Client: One lysine stands out on this target, a bacterial DUF6948 domain-containing protein: it sits on a strand, a positive charge beside a greasy isoleucine. I have a small binder posed against that patch, and I want to know what makes it better.
Target: MKNILVTTKHRGVFLAQADDDADISLKTLTGLKNGIMVINWRNGKGVQGIAVDGPENCKLSAMSDIPVLHDVTAVFSVTDAAAEKIWNHGK
Starting binder: SNEPVLAEFDTEEEAKAWVKQQAPDADFVYQGEDGKGNPAWVWYDDDTDTFWVIIKDKQGRYKIYAVPNKGFLKFLFN

Predicted structure:
Amino acid sequence: MKNILVTTKHRGVFLAQADDDADISLKTLTGLKNGIMVINWRNGKGVQGIAVDGPENCKLSAMSDIPVLHDVTAVFSVTDAAAEKIWNHGK
Amino acid sequence: SNEPVLAEFDTEEEAKAWVKQQAPDADFVYQGEDGKGNPAWVWYDDDTDTFWVIIKDKQGRYKIYAVPNKGFLKFLFN
């Protein structure tokens, strides 16, 4: 699985895990696992800062799979350090 | 999961106004289509940790839901 941050044209921001062979160039992504919506972000570093440093001062939804996500505008790779905070917090 | 419909209206404006009557700070954002292809508008109420969701169904009715954070993504996308 690869860890991604996805933006959509409706100001949506999502954290998710995709299969390693998923085609992340598509405008519609399918089969996203362990998805989280970033409800708001007051991190001072924009959405790219969430992908690099994690979701400090962000409000997150509870986790759920996202079978389909439309209107994708960008996909960012999430660093291992940020992913630890997002999916493994406090383990 | 299948949340109960709290109210339904013929227009987006009526649906938003109904929620705003109870929660004057409501500020719905269009989120595109839900998992069934229906247009969805969403507002997160931080005080109750609840998502308010308006779905335009296939018959053109605007249905209002209040969905706890724990079930929100599953409700919206499944």
């Amino acid at each position: 699985m690869k860890n991604i941050l996805v933006t959509t044209k409706h100001r949506g921001v999502f954290l998710a895990q995709a299969d390693d062979d998923a085609d992340i160039s598509l405008k519609t992504l399918t089969g996203l696992k362990n998805g989280i919506m970033v409800i708001n972000w007051r991190n001072g570093k924009g959405v790219q800062g969430i992908a690099v440093d994690g979701p400090e001062n962000c409000k997150l939804s509870a986790m759920s799979d996202i079978p389909v996500l439309h209107d994708v505008t960008a996909v960012f790779s999430v660093t291992d350090a940020a992913a630890e905070k997002i999916w493994n917090h406090g383990k | 999961s299948n949340e109960p419909v709290l109210a339904e209206f013929d227009t987006e404006e009526e649906a938003k106004a109904w929620v705003k009557q109870q929660a004057p700070d409501a500020d719905f954002v269009y989120q595109g289509e839900d998992g069934k292809g229906n247009p969805a508008w969403v507002w997160y109420d931080d005080d109750t940790d609840t998502f308010w969701v308006i779905i335009k169904d296939k018959q053109g009715r605007y249905k209002i839901y209040a969905v706890p954070n724990k079930g929100f993504l599953k409700f919206l996308f499944n």

Consultant: That is the target's Lys59, next to its Ile39. The binder's Tyr44 packs on both and hydrogen-bonds to Lys59. Elsewhere, the binder's helix 2 presses Phe72, Leu73 and Phe77 onto the target. Every structure and every binding change discussed here is computed, and no measurement has confirmed any of them. The starting binder is our first baseline.

Client: Summarise the binding consequence of Leu73Tyr, on helix 2.

Consultant: Strongly reduced binding is predicted, so the baseline stays. Leu73 packs on the target's Ile36 and Ser64. The model cannot place the tyrosine mutant reliably, so its new contacts are unknown. Tyrosine is larger and carries a polar hydroxyl, which may suit this spot poorly.

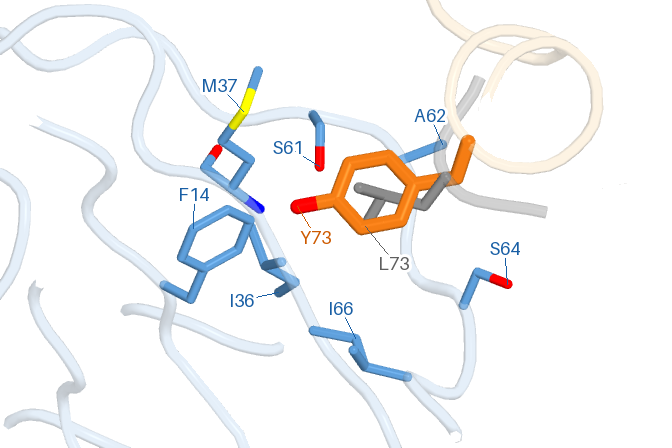
Leu73Tyr, with the old side chain in gray, the new one in orange and target residues, including Ile36 and Ser64, in blue. Throughout, dashed lines are the polar contacts of just the one model drawn; the description keeps to bonds found in a majority of the models.

Client: Is Asn69Arg + Lys70Tyr + Asn78Gly expected to increase affinity?

Consultant: No; a large decrease is expected, and the baseline is unchanged. Asn69, in a loop, packs on the target's Ser61, and its side chain hydrogen-bonds to the backbone of Ala62. Lys70 only grazes Ala62, while Asn78 packs on Pro67. No dependable pose emerges for the mutant. Arginine brings bulk and charge to the Asn69 site, but three substitutions arrived together and the blame can't be divided.

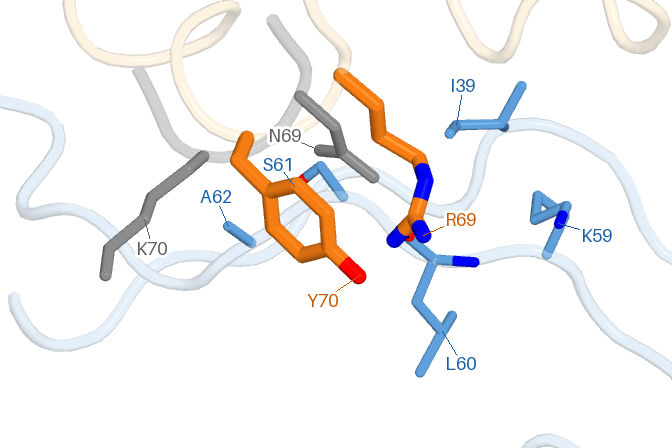
Asn69Arg and Lys70Tyr near the target's Ser61 and Ala62.

Client: Would swapping the baseline for Gly32Pro, a loop substitution, improve our hit?

Consultant: No, it's a lateral change by prediction, so the baseline is kept. Gly32 has only a marginal contact with the target's His10, and proline has no steady one. Nearby, the binder's Tyr30 leaves His10 and packs on the target's Gly12, Phe14 and Met37 instead. Those gains and losses may simply offset each other.

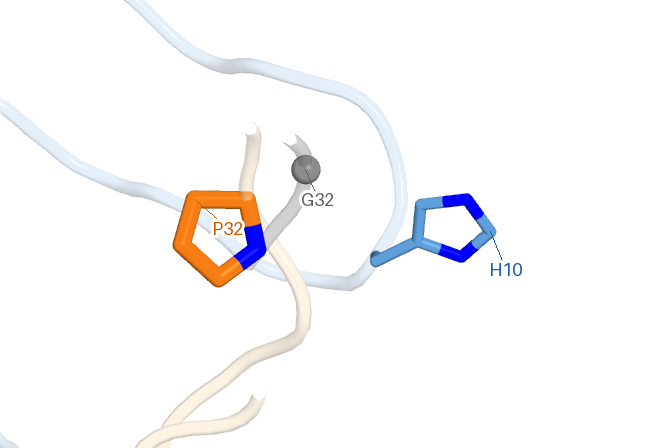
Gly32Pro beside the target's His10.

Client: Does Phe51Met + Leu73Trp + Asn78Phe render the binder less effective?

Consultant: Yes, far less effective, according to the prediction; the baseline holds. In it, Phe51 on strand 4 packs on the target's Ile39, Leu73 on Ile36 and Ser64, and Asn78 on Pro67. The mutant's interface can't be modelled with confidence. Tryptophan is much bulkier than leucine, which may matter, but this mutant doesn't isolate any one substitution.

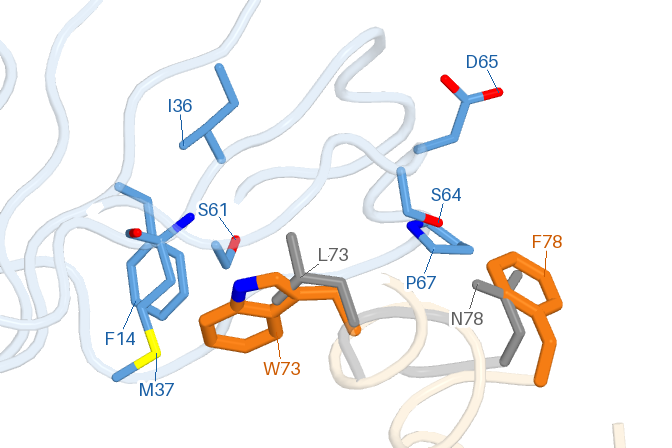
Leu73Trp and Asn78Phe laid onto the earlier design's pose, near the target's Ile36, Ser64 and Pro67.

Client: How would Glu33Asn + Tyr44Trp + Asn78Leu change the interaction?

Consultant: It would weaken it greatly, the model predicts, and we keep the baseline. Glu33 lies at the fringe of the target's His70, Tyr44 covers Ile39 and Lys59, and Asn78 touches Pro67. The mutant's pose is too uncertain to read. Tryptophan stays aromatic but is larger and lacks tyrosine's hydroxyl. Whether that is the cause remains open, since the other two changes came with it.

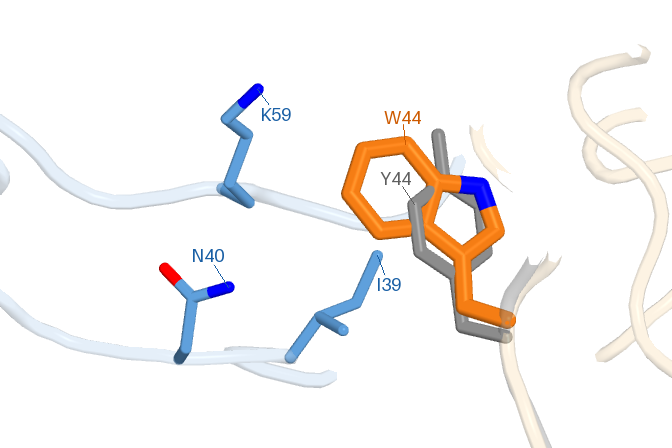
Tyr44Trp near the target's Ile39 and Lys59.

Client: Does Leu73Asn compromise recognition of the target?

Consultant: Yes, recognition is predicted to be badly compromised, and the baseline remains. This substitution stands alone, so the loss belongs to it. Asparagine is shorter than leucine and polar, probably a poor replacement for greasy contact with the target's Ile36. The mutant's own contacts can't be trusted.

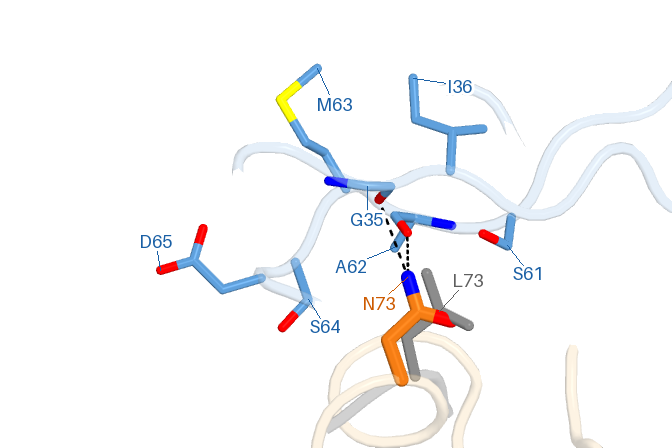
Leu73Asn near the target's Ile36 and Ser64.

Client: Summarise the binding consequence of Asp49Tyr + Phe72Tyr + Leu73Phe.

Consultant: Binding is predicted to drop sharply; the baseline stands. Asp49 has a slight contact with the target's Lys59, Phe72 packs on Met37, and Leu73 fills its usual place on Ile36 and Ser64. The model settles on no clear arrangement for the mutant. Phenylalanine is greasy like leucine but larger, so size could be a problem at position 73. The combination leaves that unproven.

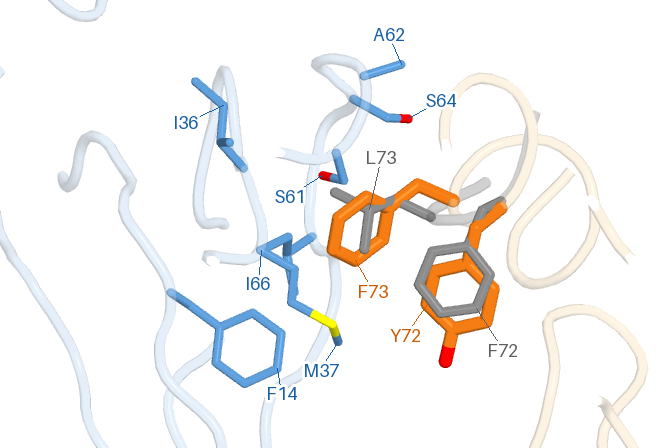
Phe72Tyr and Leu73Phe near the target's Met37, Ile36 and Ser64.

Client: Is Leu73Gln + Lys74His + Phe77Trp, all on helix 2, expected to increase affinity?

Consultant: No; a steep decrease is expected, leaving the baseline in place. Phe77 packs on the target's Phe14, Ile66 and Leu69, a thoroughly greasy pocket, while Lys74 just reaches Ser64. With Leu73 also changed, the mutant gets no reliable pose. Glutamine puts a polar group where leucine was, a plausible cost, though the three effects can't be separated.

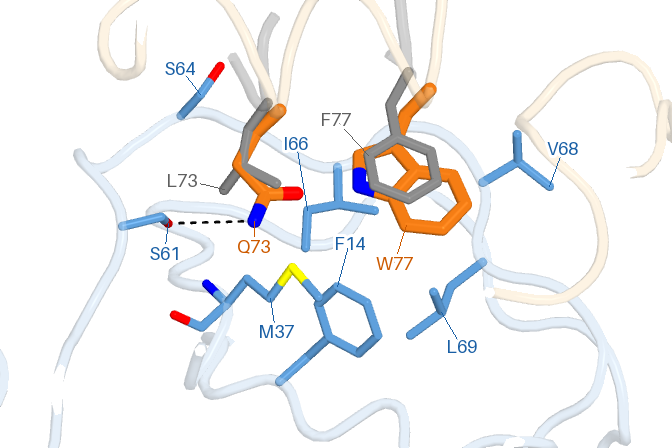
Leu73Gln and Phe77Trp near the target's Phe14, Ser64, Ile66 and Leu69.

Client: Would swapping the baseline for Tyr44Asn improve our hit?

Consultant: No, a setback is predicted, clear but not among the most severe, and the baseline stays. Here the contacts can be read. Asparagine still packs on the target's Ile39 and hydrogen-bonds to Lys59, but no longer packs on Lys59. The binder's Asp46 now packs there, and Phe51 gains Ser61. The binder's Glu33 also comes near the target's Asp71, with like charges facing. The likeliest reason for the loss is the missing aromatic surface over Lys59.

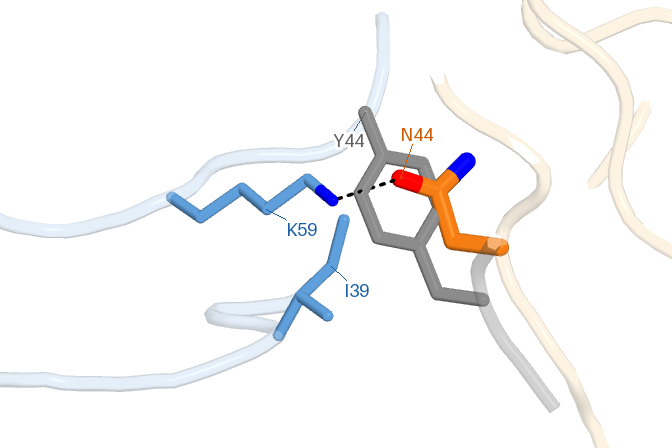
Tyr44Asn near the target's Ile39 and Lys59.

Client: Does Leu73His render the binder less effective?

Consultant: Yes, much less effective by prediction, so the baseline is retained. Again this is a lone substitution. Histidine swaps leucine's greasy side chain for a polar ring, which probably sits badly against the target's Ile36. The mutant's actual contacts remain unresolved.

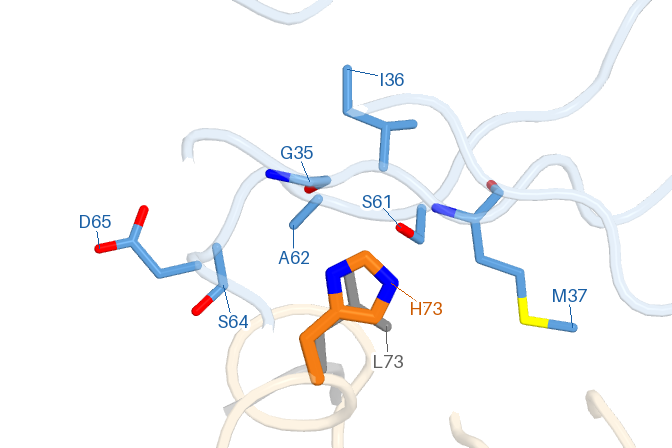
Leu73His near the target's Ile36 and Ser64.

Client: How would Phe51Ile, on strand 4, change the interaction?

Consultant: It would weaken it substantially, the prediction says; the baseline is not replaced. Phe51 packs on the target's Ile39. Isoleucine is also greasy, so greasiness alone seems insufficient, and the lost aromatic ring may be what counts. Without a confident pose, that stays an inference.

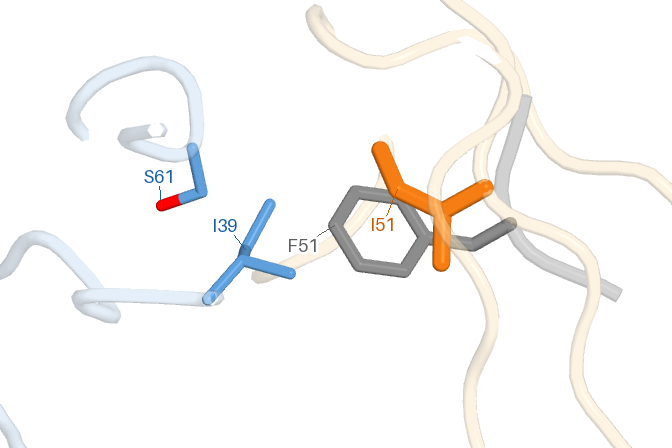
Phe51Ile near the target's Ile39 and Ser61.

Client: Does Tyr44Glu compromise recognition of the target?

Consultant: Yes, severely, according to the model, and the baseline continues. Glutamate's negative charge might look attractive beside the target's Lys59. Yet opposite charge apparently doesn't make up for losing an aromatic side chain that also covers Ile39. The mutant's interface is too uncertain to show what glutamate does there.

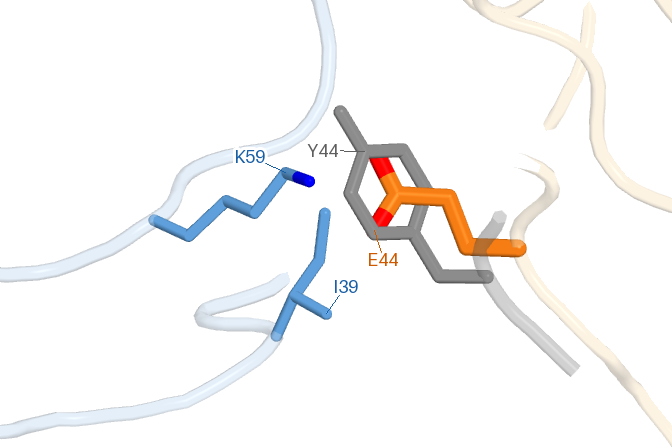
Tyr44Glu near the target's Ile39 and Lys59.

Client: Summarise the binding consequence of Glu3Tyr + Leu6Val + Lys58Thr.

Consultant: Enhanced binding is predicted, a plain gain, so all three substitutions carry forward as the new baseline. None of these positions has a steady target contact, before or after. The one change at the interface is that Phe51 now also packs on the target's Ser61. That hints at an indirect effect but hardly explains the gain, and the credit can't be assigned to any one of the three.

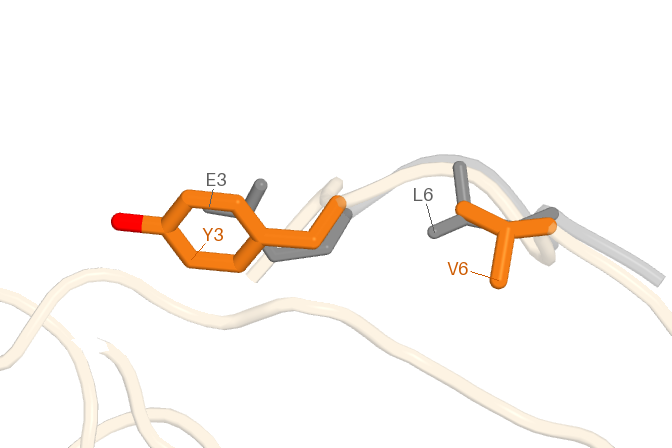
Glu3Tyr and Leu6Val, with no target residue close enough to be drawn.

Client: Is Gly71Asp, in the binder's loop just before helix 2, expected to increase affinity over that baseline?

Consultant: Yes, a large increase is expected, and this mutant becomes the baseline. The new aspartate has no steady target contact itself. Tyr30 moves from the target's His10 onto Gly12, Phe14 and Met37, while Phe51 loses Ser61. The same Tyr30 shift accompanied Gly32Pro without a predicted benefit, so it can't be the whole story. The contacts leave the size of this gain unexplained.

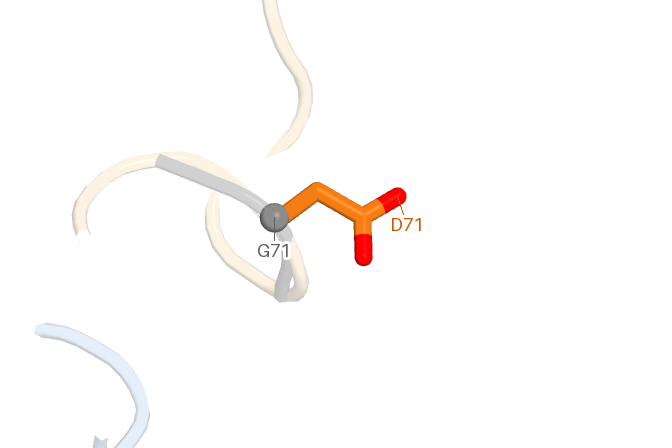
Gly71Asp, with no target residue close enough to be drawn.

Client: Would swapping the new baseline for Asn69Asp improve our hit?

Consultant: No, a major setback is predicted, and the baseline stays. Asn69's side chain now hydrogen-bonds to the backbone of both Leu60 and Ala62 on the target, and packs on Ser61. Aspartate keeps the Ala62 bond and the Ser61 packing, and adds packing on Ala62, but loses the bond to Leu60. The binder's Leu73 also lets go of Ser61. Aspartate is about the same size, so exchanging a neutral amide for a negative charge is the probable culprit.

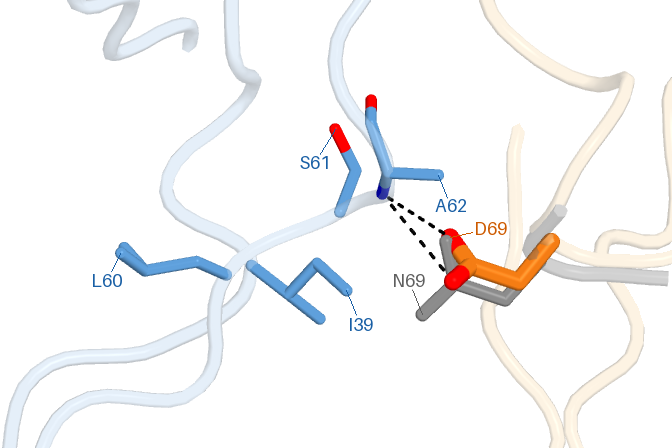
Asn69Asp near the target's Leu60, Ser61 and Ala62.

Client: Does Lys70Arg render the binder less effective?

Consultant: No; equally effective, by prediction, so the baseline is kept. Both side chains are long and positive, and both make only glancing contact with the target's Ala62. A like-for-like exchange at the edge plausibly changes little.

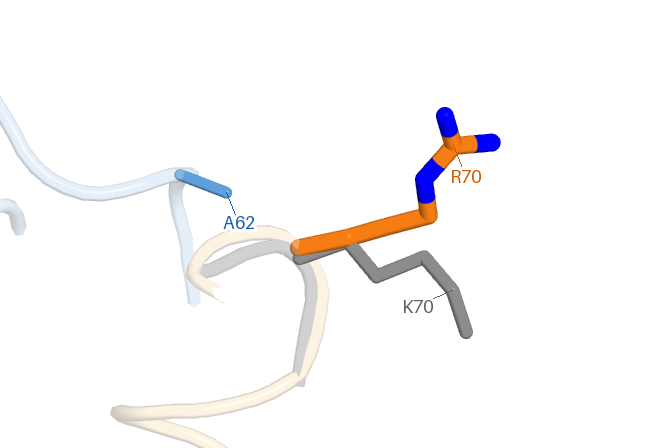
Lys70Arg near the target's Ala62.

Client: How would Tyr44Gly change the interaction?

Consultant: It would weaken it drastically, the model suggests, and the baseline survives. Glycine has no side chain to cover the target's Ile39 and Lys59, and both contacts vanish. Gln31 loses its backbone-to-backbone hydrogen bond with His10, and Asn69 loses its bond to Leu60. Leu73 gains Met37, evidently too little to compensate.

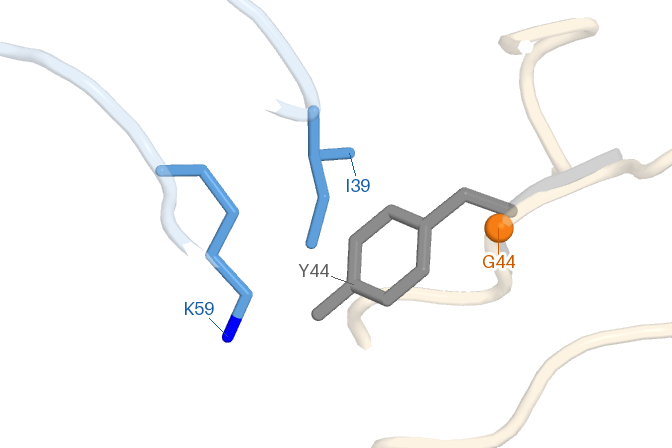
Tyr44Gly near the target's Ile39 and Lys59.

Client: So which design is best overall?

Consultant: The one carrying Glu3Tyr + Leu6Val + Lys58Thr + Gly71Asp. It is predicted to bind far better than the starting binder, with a confidently modelled interface.
Best design: SNYPVVAEFDTEEEAKAWVKQQAPDADFVYQGEDGKGNPAWVWYDDDTDTFWVIIKDTQGRYKIYAVPNKDFLKFLFN

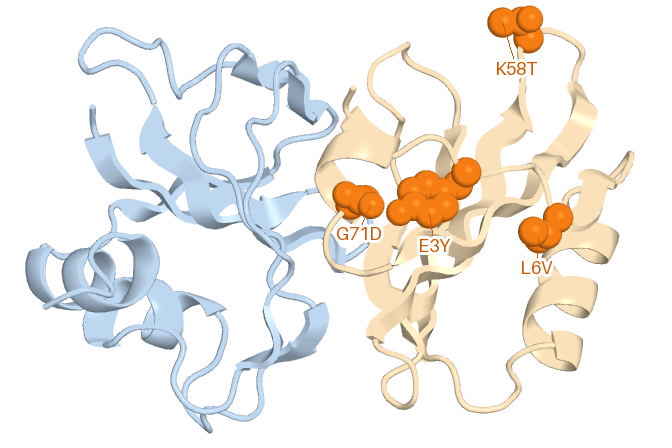
The whole final complex, target in pale blue and binder in pale orange, with the side chains that differ from the start as orange spheres.

Client: What does this target want from a binder?

Consultant: The predictions favor tyrosine at position 44, an aromatic over the target's Ile39 and Lys59. Asparagine, glutamate and glycine each lose on their own, and tryptophan fell only in a group. Position 51 favors phenylalanine on Ile39: isoleucine alone fails, and methionine failed in company.

Position 73 favors leucine against Ile36 and its serine neighbours. Tyrosine, asparagine and histidine each fail alone; tryptophan, phenylalanine and glutamine failed only alongside other changes. Position 69 favors a neutral asparagine reaching the target's backbone at Leu60 and Ala62, so avoid aspartate; arginine is doubtful, having been tried only in a group.

Keep Phe72 on Met37 and Phe77 in the pocket of Phe14, Ile66 and Leu69, although neither was tested alone. Position 70 tolerates arginine for lysine. Be wary of more negative charge near the target's Asp71, an inference from charge rather than a tested rule. And look beyond the contact surface: both predicted gains came from positions that don't steadily touch the target.